# Interface substitutions in a nanobody against a DUF4258 domain-containing protein

The target is a bacterial DUF4258 domain-containing protein.

Target sequence: MSRDKKQGHEMGWTTVVWNDDPQDGNIEHVEQHGLTVEEVEHVLSDFDRMEVSRRSGLPIIFGFLPDGRRVAVVIEEFDDSTVYPVTAFEVRV

Starting nanobody (VHH), numbered sequentially along the chain: QVQLVESGGGLVQPGGSLRLSCAASGRLAEIFSKLFMAWFRQAPGQGLEAVATIGAITGRAYYADSVKGRFTISRDNSKNTLYLQMNSLRAEDTAVYYCAAGPIFIGGQDYWGQGTLVTVSS

Predicted complex (target, then binder):
């Protein structure tokens, strides 16, 4: 089920949904992994690989941050233009 | 304590159908509608494979390519139960099937059932 994808912008996502709820929100989850909203949005706009997450079964994308870190983002898609980053974390290259 | 219990596995001929159920209890039942829930499988000598997932945010189902069009994941929040309808079964679907769940904010699967064996053989 994996699909190599060159550029995240080509997926057509124009809206990233962020929830700041400290219990149910995704901002807290990504920040717990040492990533910022801006860093996750960078990966969503510029990723090179999309697969099925072995841990969750959801779509997972991979990209590099400008500082060289390799980041994975697990997502749910509301529709063709709107995405929810469920969690994100650095992976070894 | 096991909080996810699978049932419905068994022996079936190729082309047959089975419906797996996964009942949540305890704390998982209390938060059932907020869970990631998925079916995973492990064939003899193989690693775990994600089969189908229902997203906690959108309710959208995601399927492995090998089962698309044949399997359907669903859940019934009133019964705290996740289902996997398996149609057009093939020998390569033989595996132990596991129900898995995780809270929305973790983004991973923290709870696992003990598994139910599905054997597809003529």
């Amino acid at each position: 089920m994996s699909r190599d994808k060159k550029q995240g912008h080509e997926m057509g996502w124009t809206t990233v949904v962020w929830n700041d709820d400290p219990q149910d929100g995704n901002i807290e989850h990504v920040e717990q992994h040492g990533l910022t909203v801006e860093e996750v949005e960078h990966v969503l706009s510029d990723f090179d690989r999309m697969e099925v997450s072995r841990r969750s079964g959801l779509p997972i994308i991979f990209g590099f941050l400008p500082d060289g870190r390799r980041v994975a983002v697990v997502i749910e898609e509301f529709d063709d233009s709107t995405v929810y980053p469920v969690t994100a974390f650095e992976v070894r290259v | 304590q096991v909080q996810l219990v699978e049932s419905g596995g068994g022996l079936v001929q190729p082309g047959g159908s089975l419906r797996l159920s996964c009942a949540a209890s305890g704390r998982l039942a209390e938060i059932f509608s907020k869970l990631f829930m998925a079916w995973f499988r492990q064939a003899p000598g193989q690693g775990l494979e994600a089969v189908a997932t229902i997203g906690a945010i959108t309710g959208r189902a995601y399927y492995a390519d090998s089962v698309k069009g044949r399997f359907t994941i669903s859940r019934d929040n009133s019964k705290n139960t996740l289902y996997l309808q398996m149609n057009s079964l093939r020998a390569e679907d033989t595996a132990v099937y596991y129900c898995a769940a995780g809270p929305i904010f973790i983004g991973g699967q923290d709870y696992w059932g003990q598994g139910t064996l599905v054997t597809v053989s003529s």

All structures and outcomes described here are computed from models of the binding interface rather than measured.

## Trial 1

The binder's CDR3 receives p.Gly102His and p.Ile106Leu. Gly102 has no stable target contact, and Ile106 only grazes target Thr87. Computed binding goes up, and the variant becomes the parent, the design on which further substitutions are made.

His102 lies against target Arg55 and Ser56 and hydrogen-bonds to the Arg55 backbone. Leu106 meets target His29 and Gln32, and the backbones of binder residues 104 and 106 bond to His29. Binder Ile104 also gains contact with target Asp24, while binder Phe105 loses its packing on target His29 and binder Thr53 its bond to target Ser56. Engaging two nearly idle positions probably outweighs these losses, although their contributions cannot be separated.

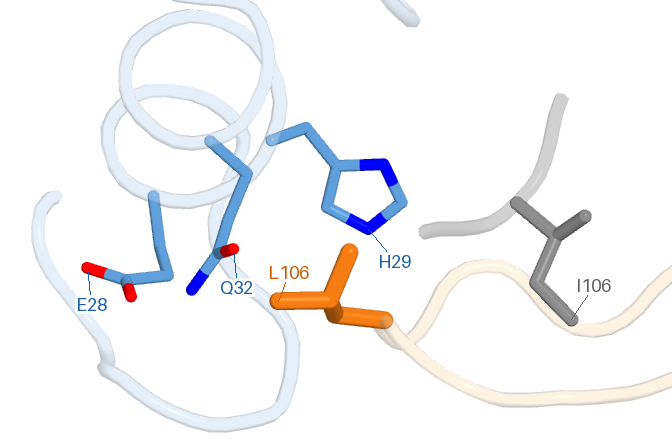
p.Ile106Leu near target Glu28, His29 and Gln32, with the old binder laid onto the new pose (old side chain gray, new orange, target residues blue). The close-ups each come from a single predicted structure, whose polar contacts are dashed; the discussion ignores those that don't recur across predictions.

## Trial 2

This trial combines p.Thr58Asp, p.Arg60Asn and p.Asp110Glu. In CDR2, Thr58 hydrogen-bonds to target Glu76 through both backbone and side chain, and Arg60 rests on target Glu77; in CDR3, Asp110 forms a salt bridge with target Arg55. Predicted affinity falls sharply. No reliable pose emerges, but adding a negative charge and removing a positive one beside two glutamates is plausibly unfavorable.

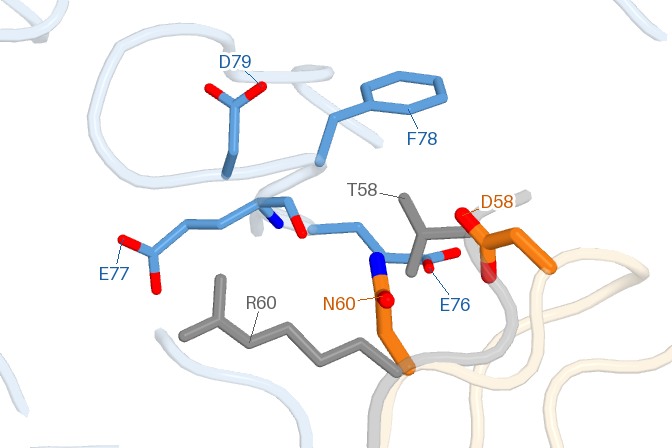
p.Thr58Asp and p.Arg60Asn, overlaid on the parent's pose, with target Glu76, Glu77, Phe78 and Asp79.

## Trial 3

The substitutions are p.Lys34Gly, p.Arg60Trp and p.Leu106Ile. Lys34, in CDR1, forms a salt bridge with target Asp24, while Arg60 touches target Glu77 and Leu106 contacts target His29 and Gln32. The variant ranks far lower than the parent and cannot be placed with confidence. Loss of the charge pair may contribute, as may the bulky indole or the return to a β-branched residue at 106.

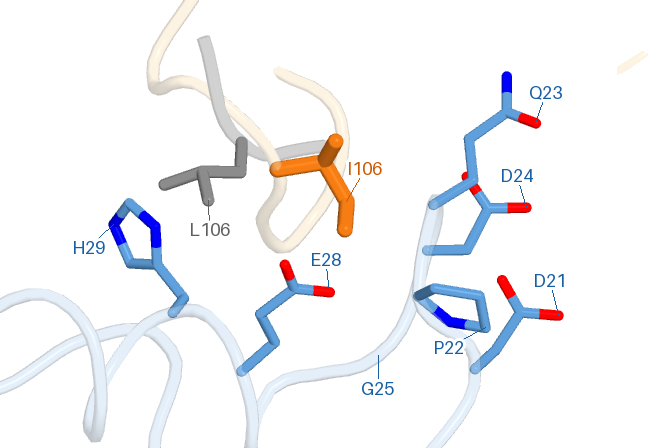
p.Leu106Ile beside target Gln23, Asp24, Glu28 and His29.

## Trial 4

In CDR3, p.Phe105Gly removes a ring that lies against target Gln23, and p.Asp110Arg replaces the salt-bridge partner of target Arg55. The modelled interface deteriorates severely. The new contacts are uncertain, but two facing arginines would be expected to repel, and glycine may loosen the loop.

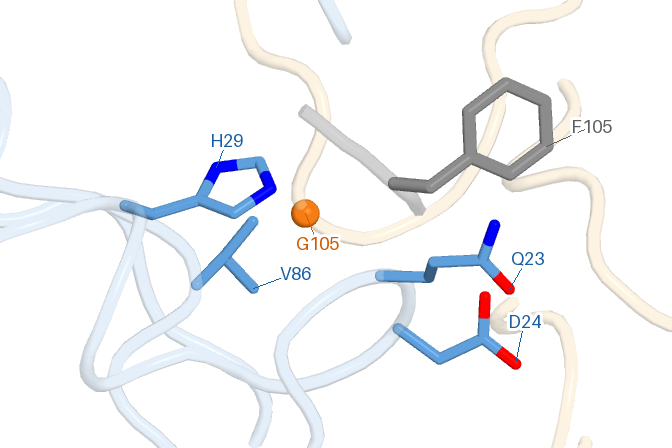
p.Phe105Gly, overlaid on the parent's pose, with target Gln23, Asp24, His29 and Val86.

## Trial 5

Here p.Ala56Gly and p.Gly59Ser accompany p.Leu106Met. The Ala56 backbone bonds to target Glu76, which Gly59 only brushes, and Leu106 sits against target His29 and Gln32. Computed binding goes down steeply, leaving no dependable pose. Because glycine permits unusual backbone angles, adding one and removing another may reshape the CDR2 turn that holds target Glu76.

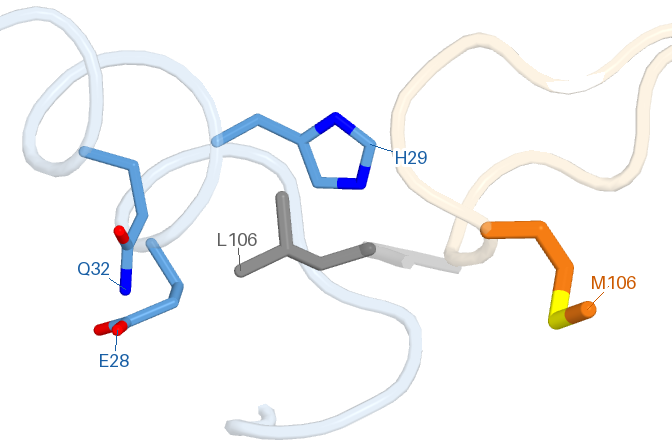
p.Leu106Met, superposed on the parent's pose, near target Glu28, His29 and Gln32.

## Trial 6

The parent receives p.Ile57His, p.Phe105Trp and p.Leu106Ile. Ile57 nestles against target Glu76, Phe78 and Tyr84, while Phe105 touches target Gln23 and Leu106 meets target His29 and Gln32. The combination is predicted to impair binding greatly, and its geometry is unresolved. A polar imidazole may suit the aromatic patch less well than isoleucine, though either CDR3 substitution could also matter.

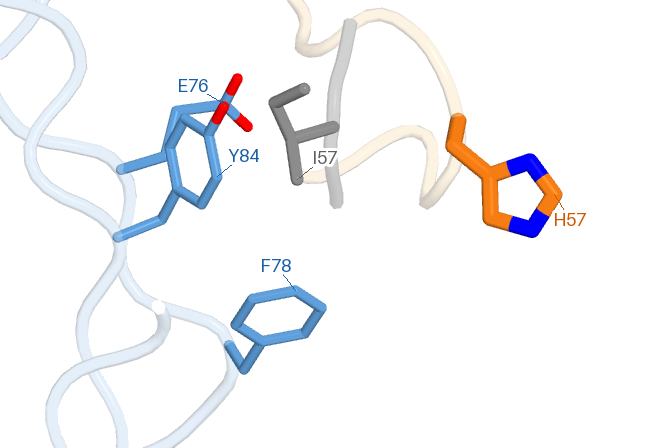
p.Ile57His, overlaid on the parent's pose, with target Glu76, Phe78 and Tyr84.

## Trial 7

This variant carries p.Arg60Lys, p.His102Ile and p.Leu106Tyr. Arg60 contacts target Glu77, His102 bonds to the backbone of target Arg55, and Leu106 lies on the target helix at His29 and Gln32. Predicted affinity falls far below the parent's. Without a trustworthy pose the cause is open, but one candidate is that the isoleucine side chain cannot replace the histidine's hydrogen bond.

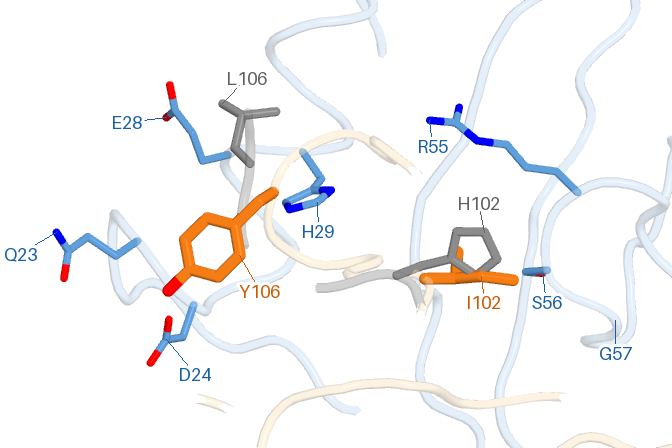
p.Leu106Tyr and p.His102Ile, laid onto the parent's pose, with target residues including His29, Arg55 and Ser56.

## Trial 8

Next, p.His102Ile is paired with p.Phe105Gly, replacing the imidazole beside target Arg55 and Ser56 and the phenyl ring beside target Gln23. The design ranks much lower, with no well-defined binding mode. Each substitution has now fared poorly in two combinations, which casts suspicion on both without isolating either.

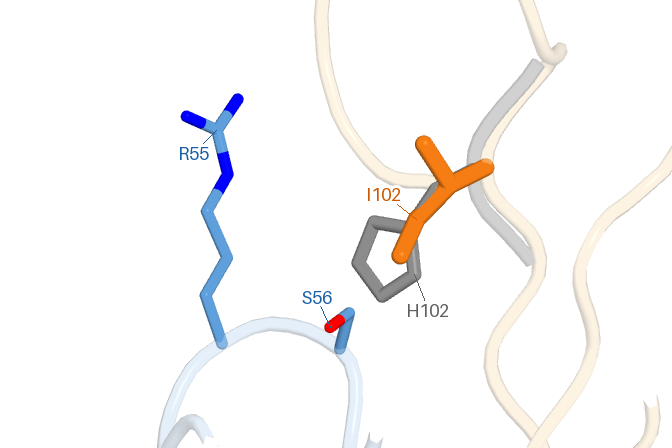
p.His102Ile, superposed on the parent's pose, beside target Arg55 and Ser56.

## Trial 9

Two threonines enter through p.Tyr62Thr and p.Ile104Thr. Tyr62, in CDR2, covers target Leu58 and Pro59 and bonds to the backbone of target Glu77; Ile104 touches target Asp24 and bonds through its backbone to target His29. Computed binding goes down. The pose is uncertain, but threonine is probably too short to supply both the packing and the hydrogen bond of tyrosine.

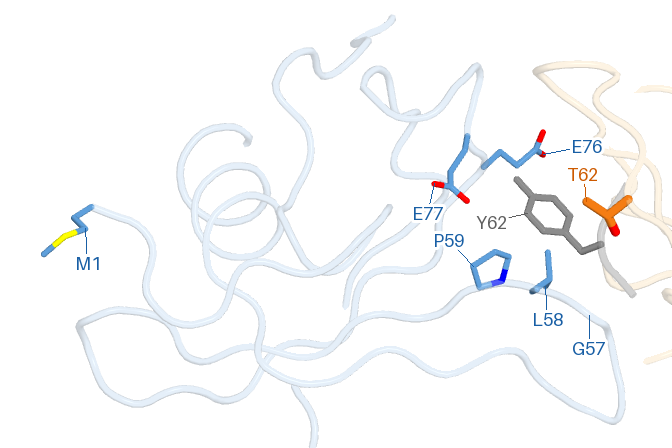
p.Tyr62Thr near target Leu58, Pro59, Glu76 and Glu77.

## Trial 10

CDR2 takes p.Thr53Met, p.Gly59Asn and p.Tyr62His. Thr53 bonds to the backbone of target Gly57 and, like Tyr62, contacts target Leu58; Gly59 scarcely reaches target Glu76. The modelled interface deteriorates greatly, and no credible arrangement is found. Losing two hydroxyls directed at the target backbone may be responsible, as may crowding by the larger residues at 53 and 59.

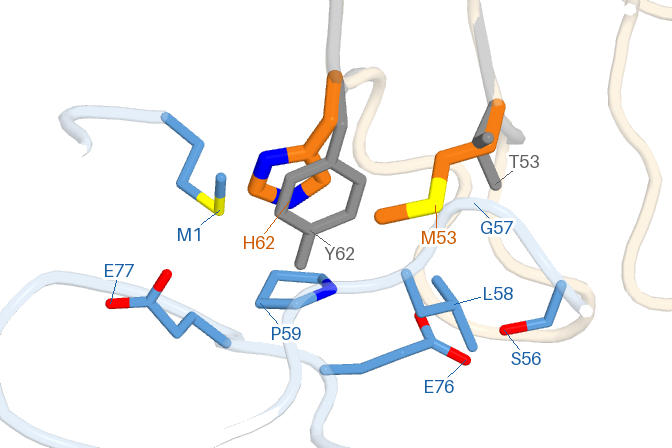
p.Tyr62His and p.Thr53Met, overlaid on the parent's pose, with target Gly57, Leu58, Pro59 and Glu77.

## Trial 11

The substitutions are p.Arg60Lys, p.His102Gln and p.Leu106Asn. In the parent, Arg60 touches target Glu77, His102 engages target Arg55 and Ser56, and Leu106 contacts target His29 and Gln32. Predicted affinity rises, and all three are carried forward.

Lys60 stays on target Glu77, and Gln102 stays on target Arg55 without the histidine's hydrogen bond. Asn106 keeps the contacts with target His29, hydrogen-bonds to target Gln32 and pairs backbone to backbone with target Gln23. Binder Tyr62 adds a bond to the side chain of target Glu77. These polar contacts plausibly more than repay the loss at 102.

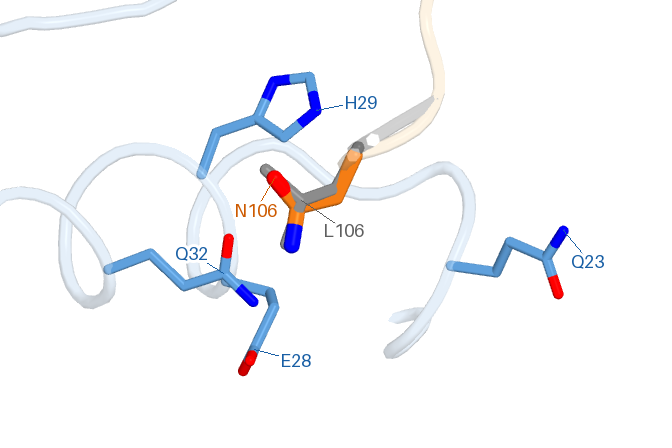
p.Leu106Asn among target Gln23, Glu28, His29 and Gln32.

## Trial 12

This trial joins p.Phe36Lys to p.Thr58Met. Phe36, in CDR1, lies against target Leu58, Glu76 and Val86, while Thr58 bonds to target Glu76 and packs along that strand to Phe78. The pair is predicted to impair binding severely. No pose is reliable, but methionine lacks the hydroxyl that engages the glutamate, and lysine may be costly to bury.

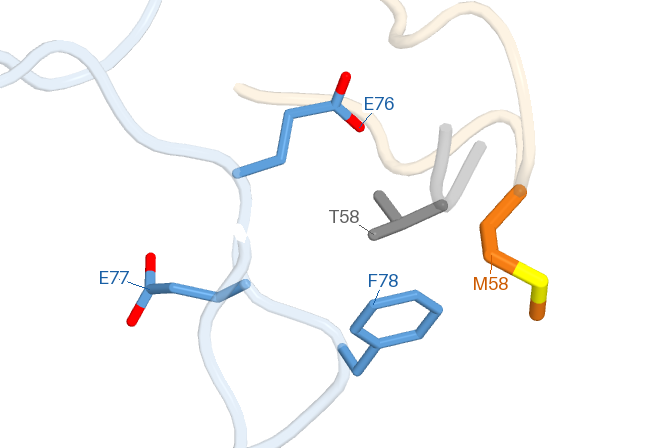
p.Thr58Met, laid onto the parent's pose, with target Glu76, Glu77 and Phe78.

## Trial 13

Here p.Phe36Glu accompanies the reversions p.Lys60Arg and p.Asn106Leu. Phe36 contacts target Leu58, Glu76 and Val86, Lys60 touches target Glu77, and Asn106 bonds to target Gln23, His29 and Gln32. The modelled interface improves, making this variant the parent.

Leu106 gives up the bond to target Gln32 but packs against target Glu28, His29 and Gln32, and its backbone bonds further to target Gln23. Arg60 still meets target Glu77. Glu36 retains contact with target Leu58 yet brings a like charge close to target Glu76, so the gain may arise at 106 despite some repulsion at 36.

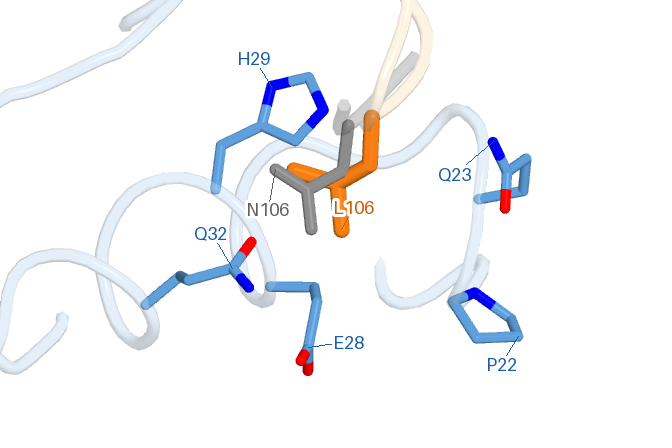
p.Asn106Leu among target Pro22, Gln23, Glu28, His29 and Gln32.

## Trial 14

The parent receives p.Lys34Tyr, p.Leu106Val and p.Asp110Leu. Lys34 and Asp110 form salt bridges with target Asp24 and Arg55, respectively, and Leu106 lies against target Glu28, His29 and Gln32. Computed binding goes down sharply, and the binder's placement becomes uncertain. Removal of both charge pairs is a likely cause, perhaps compounded by valine's shorter reach.

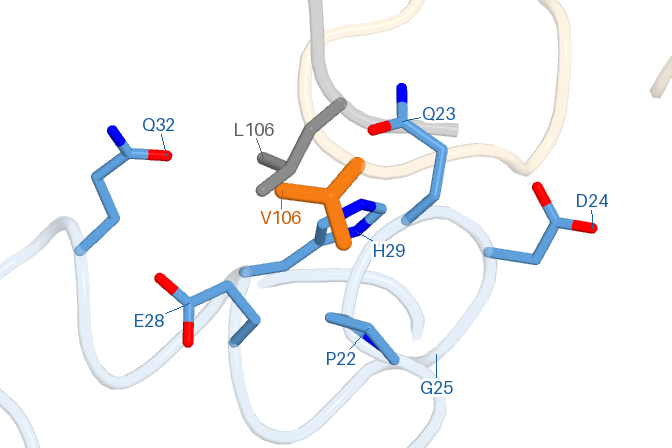
p.Leu106Val, overlaid on the parent's pose, near target Gln23, Glu28, His29 and Gln32.

## Trial 15

In this variant, p.Glu36Thr replaces the carboxylate beside target Leu58 and Glu76, and p.Leu106Tyr replaces the leucine contacting target Gln23, Glu28, His29 and Gln32. The design ranks higher and becomes the parent.

Thr36 keeps the contact with target Leu58 without the like-charge pairing. Tyr106 loses the leucine's backbone hydrogen bonds but extends along the target helix over His29, Gln32 and His33. Binder Thr53 regains its bond to the backbone of target Ser56, while binder Phe105 and Asp110 lose packing on target Gln23 and Arg55, respectively. Relief of repulsion and the ring's reach may both help. Tyr106 also appears in trial 7, which suggests that the outcome there reflects its companions or context.

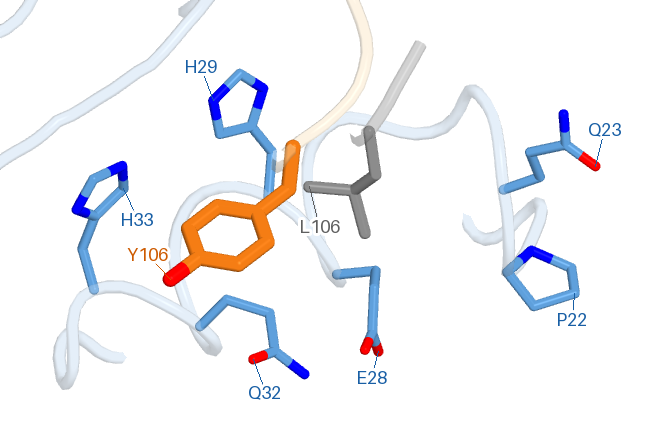
p.Leu106Tyr beside target Gln23, Glu28, His29, Gln32 and His33.

## Trial 16

The substitutions are p.Ile57Met and p.Phe105Val. Ile57 contacts target Glu76, Phe78 and Tyr84, whereas Phe105 now only skims target Gln23, Asp24 and His29. Predicted affinity falls.

Met57 preserves the backbone bond to target Glu76 but no longer touches target Phe78, and Val105 remains peripheral. The lost packing is the likelier explanation, apparently not offset by binder Ile104 touching target Asp24 or the Tyr106 backbone bonding to target His29.

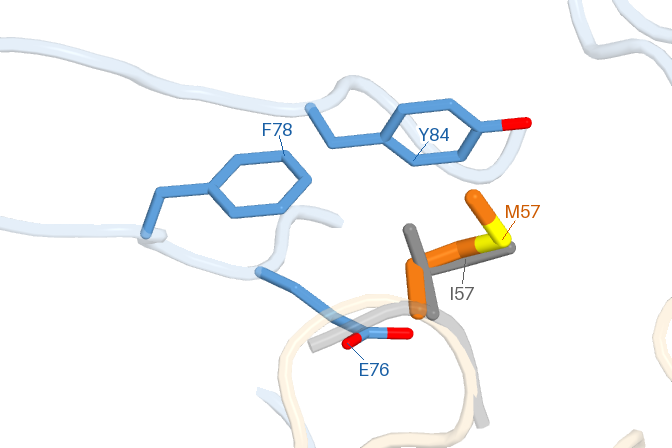
p.Ile57Met with target Glu76, Phe78 and Tyr84.

## Trial 17

Neighboring CDR2 residues change through p.Ile57Lys and p.Thr58Asn. Both original residues hydrogen-bond to target Glu76 and lean on target Phe78. The modelled interface deteriorates drastically, with no settled pose. Although lysine might seem suited to an acidic strand, this site probably depends more on close nonpolar packing and a well-placed hydroxyl.

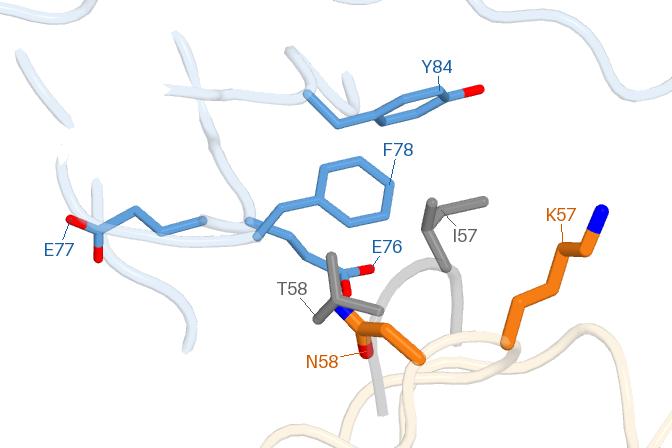
p.Thr58Asn and p.Ile57Lys, superposed on the parent's pose, with target Glu76, Glu77, Phe78 and Tyr84.

## Trial 18

Smaller polar residues enter through p.Ile57Thr and p.Tyr62Ser. Ile57 sits against target Glu76, Phe78 and Tyr84, and Tyr62 covers target Leu58 and Pro59 while bonding to target Glu77. Together they are predicted to impair binding greatly. New contacts cannot be assigned, but both substitutions presumably withdraw nonpolar surface from the target's strands.

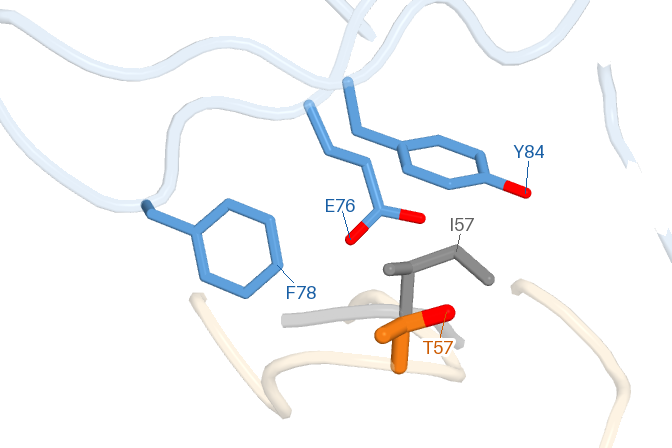
p.Ile57Thr, laid onto the parent's pose, near target Glu76, Phe78 and Tyr84.

## Trial 19

This trial combines p.Thr36Ala, p.Ile57Tyr and p.Arg60Lys. Thr36 touches target Leu58, Ile57 meets target Glu76, Phe78 and Tyr84, and Arg60 rests on target Glu77. The variant ranks far lower.

Ala36 hardly reaches target Leu58, Tyr57 exchanges target Phe78 for Val86, and Lys60 keeps its contact. Binder Tyr106 leaves target His29 and His33, and binder Thr53 loses its bond to target Ser56. Binder Ile104 gains contact with target Val86, as do binder Gly108 and Asp110 with target Arg55. The pattern suggests that the binder shifts, possibly to accommodate the larger ring.

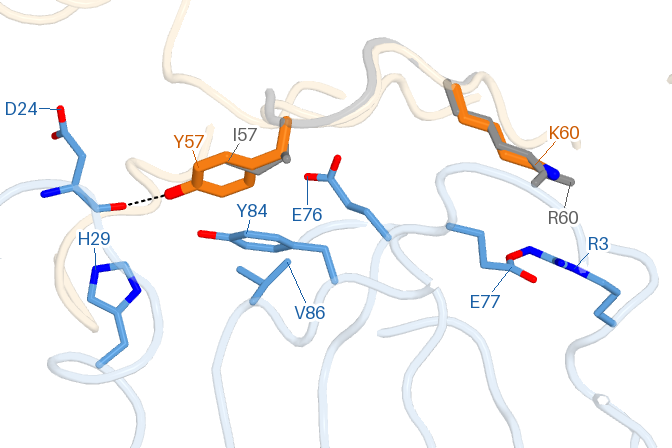
p.Ile57Tyr and p.Arg60Lys with target residues including Glu76, Glu77, Tyr84 and Val86.

## The highest-ranked design

The best design is that of trial 15, which differs from the start by p.Phe36Thr, p.Gly102Gln and p.Ile106Tyr. It ranks far higher than the starting nanobody, and its interface is predicted with confidence.

Final sequence: QVQLVESGGGLVQPGGSLRLSCAASGRLAEIFSKLTMAWFRQAPGQGLEAVATIGAITGRAYYADSVKGRFTISRDNSKNTLYLQMNSLRAEDTAVYYCAAQPIFYGGQDYWGQGTLVTVSS

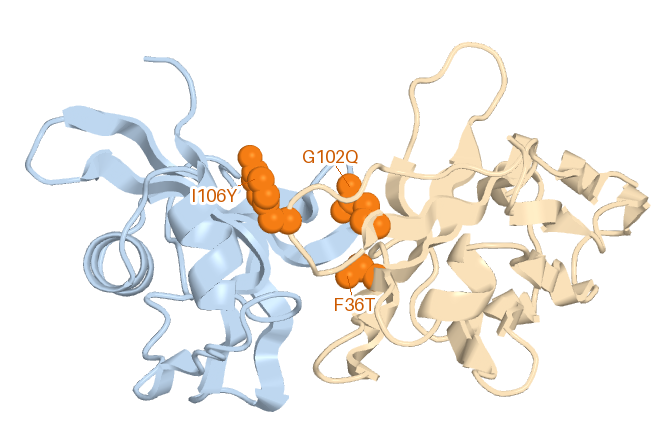
The whole final complex, with the target pale blue, the binder pale orange and side chains that differ from the start as orange spheres.

## What the predictions favor

Every trial changes several residues, so preferences at single positions are inferences. The predictions favor an intact CDR2 against the target's strands. The backbone of binder residues 56 to 58 and the Thr58 hydroxyl hold target Glu76, and binder Ile57 supplies a compact hydrophobic group for target Phe78 and Tyr84. Binder Thr53 and Tyr62 combine packing on target Leu58 with hydrogen bonds to the target backbone. Two salt bridges complement this core, from binder Lys34 to target Asp24 and from binder Asp110 to target Arg55, while the binder's framework Phe40 rests on target Arg54 and Ser56.

Other binder positions allow more choice. The models favor a small, neutral threonine at 36, polar glutamine or histidine at 102, and arginine or lysine at 60. At 106, leucine, asparagine and tyrosine can all engage the target helix, with tyrosine reaching target His33.

The predictions disfavor combinations that break either salt bridge, replace binder Ile57, Thr58 or Tyr62, or alter the glycine pattern of CDR2. In CDR3, they argue against isoleucine at 102, glycine at 105 and β-branched side chains at 106.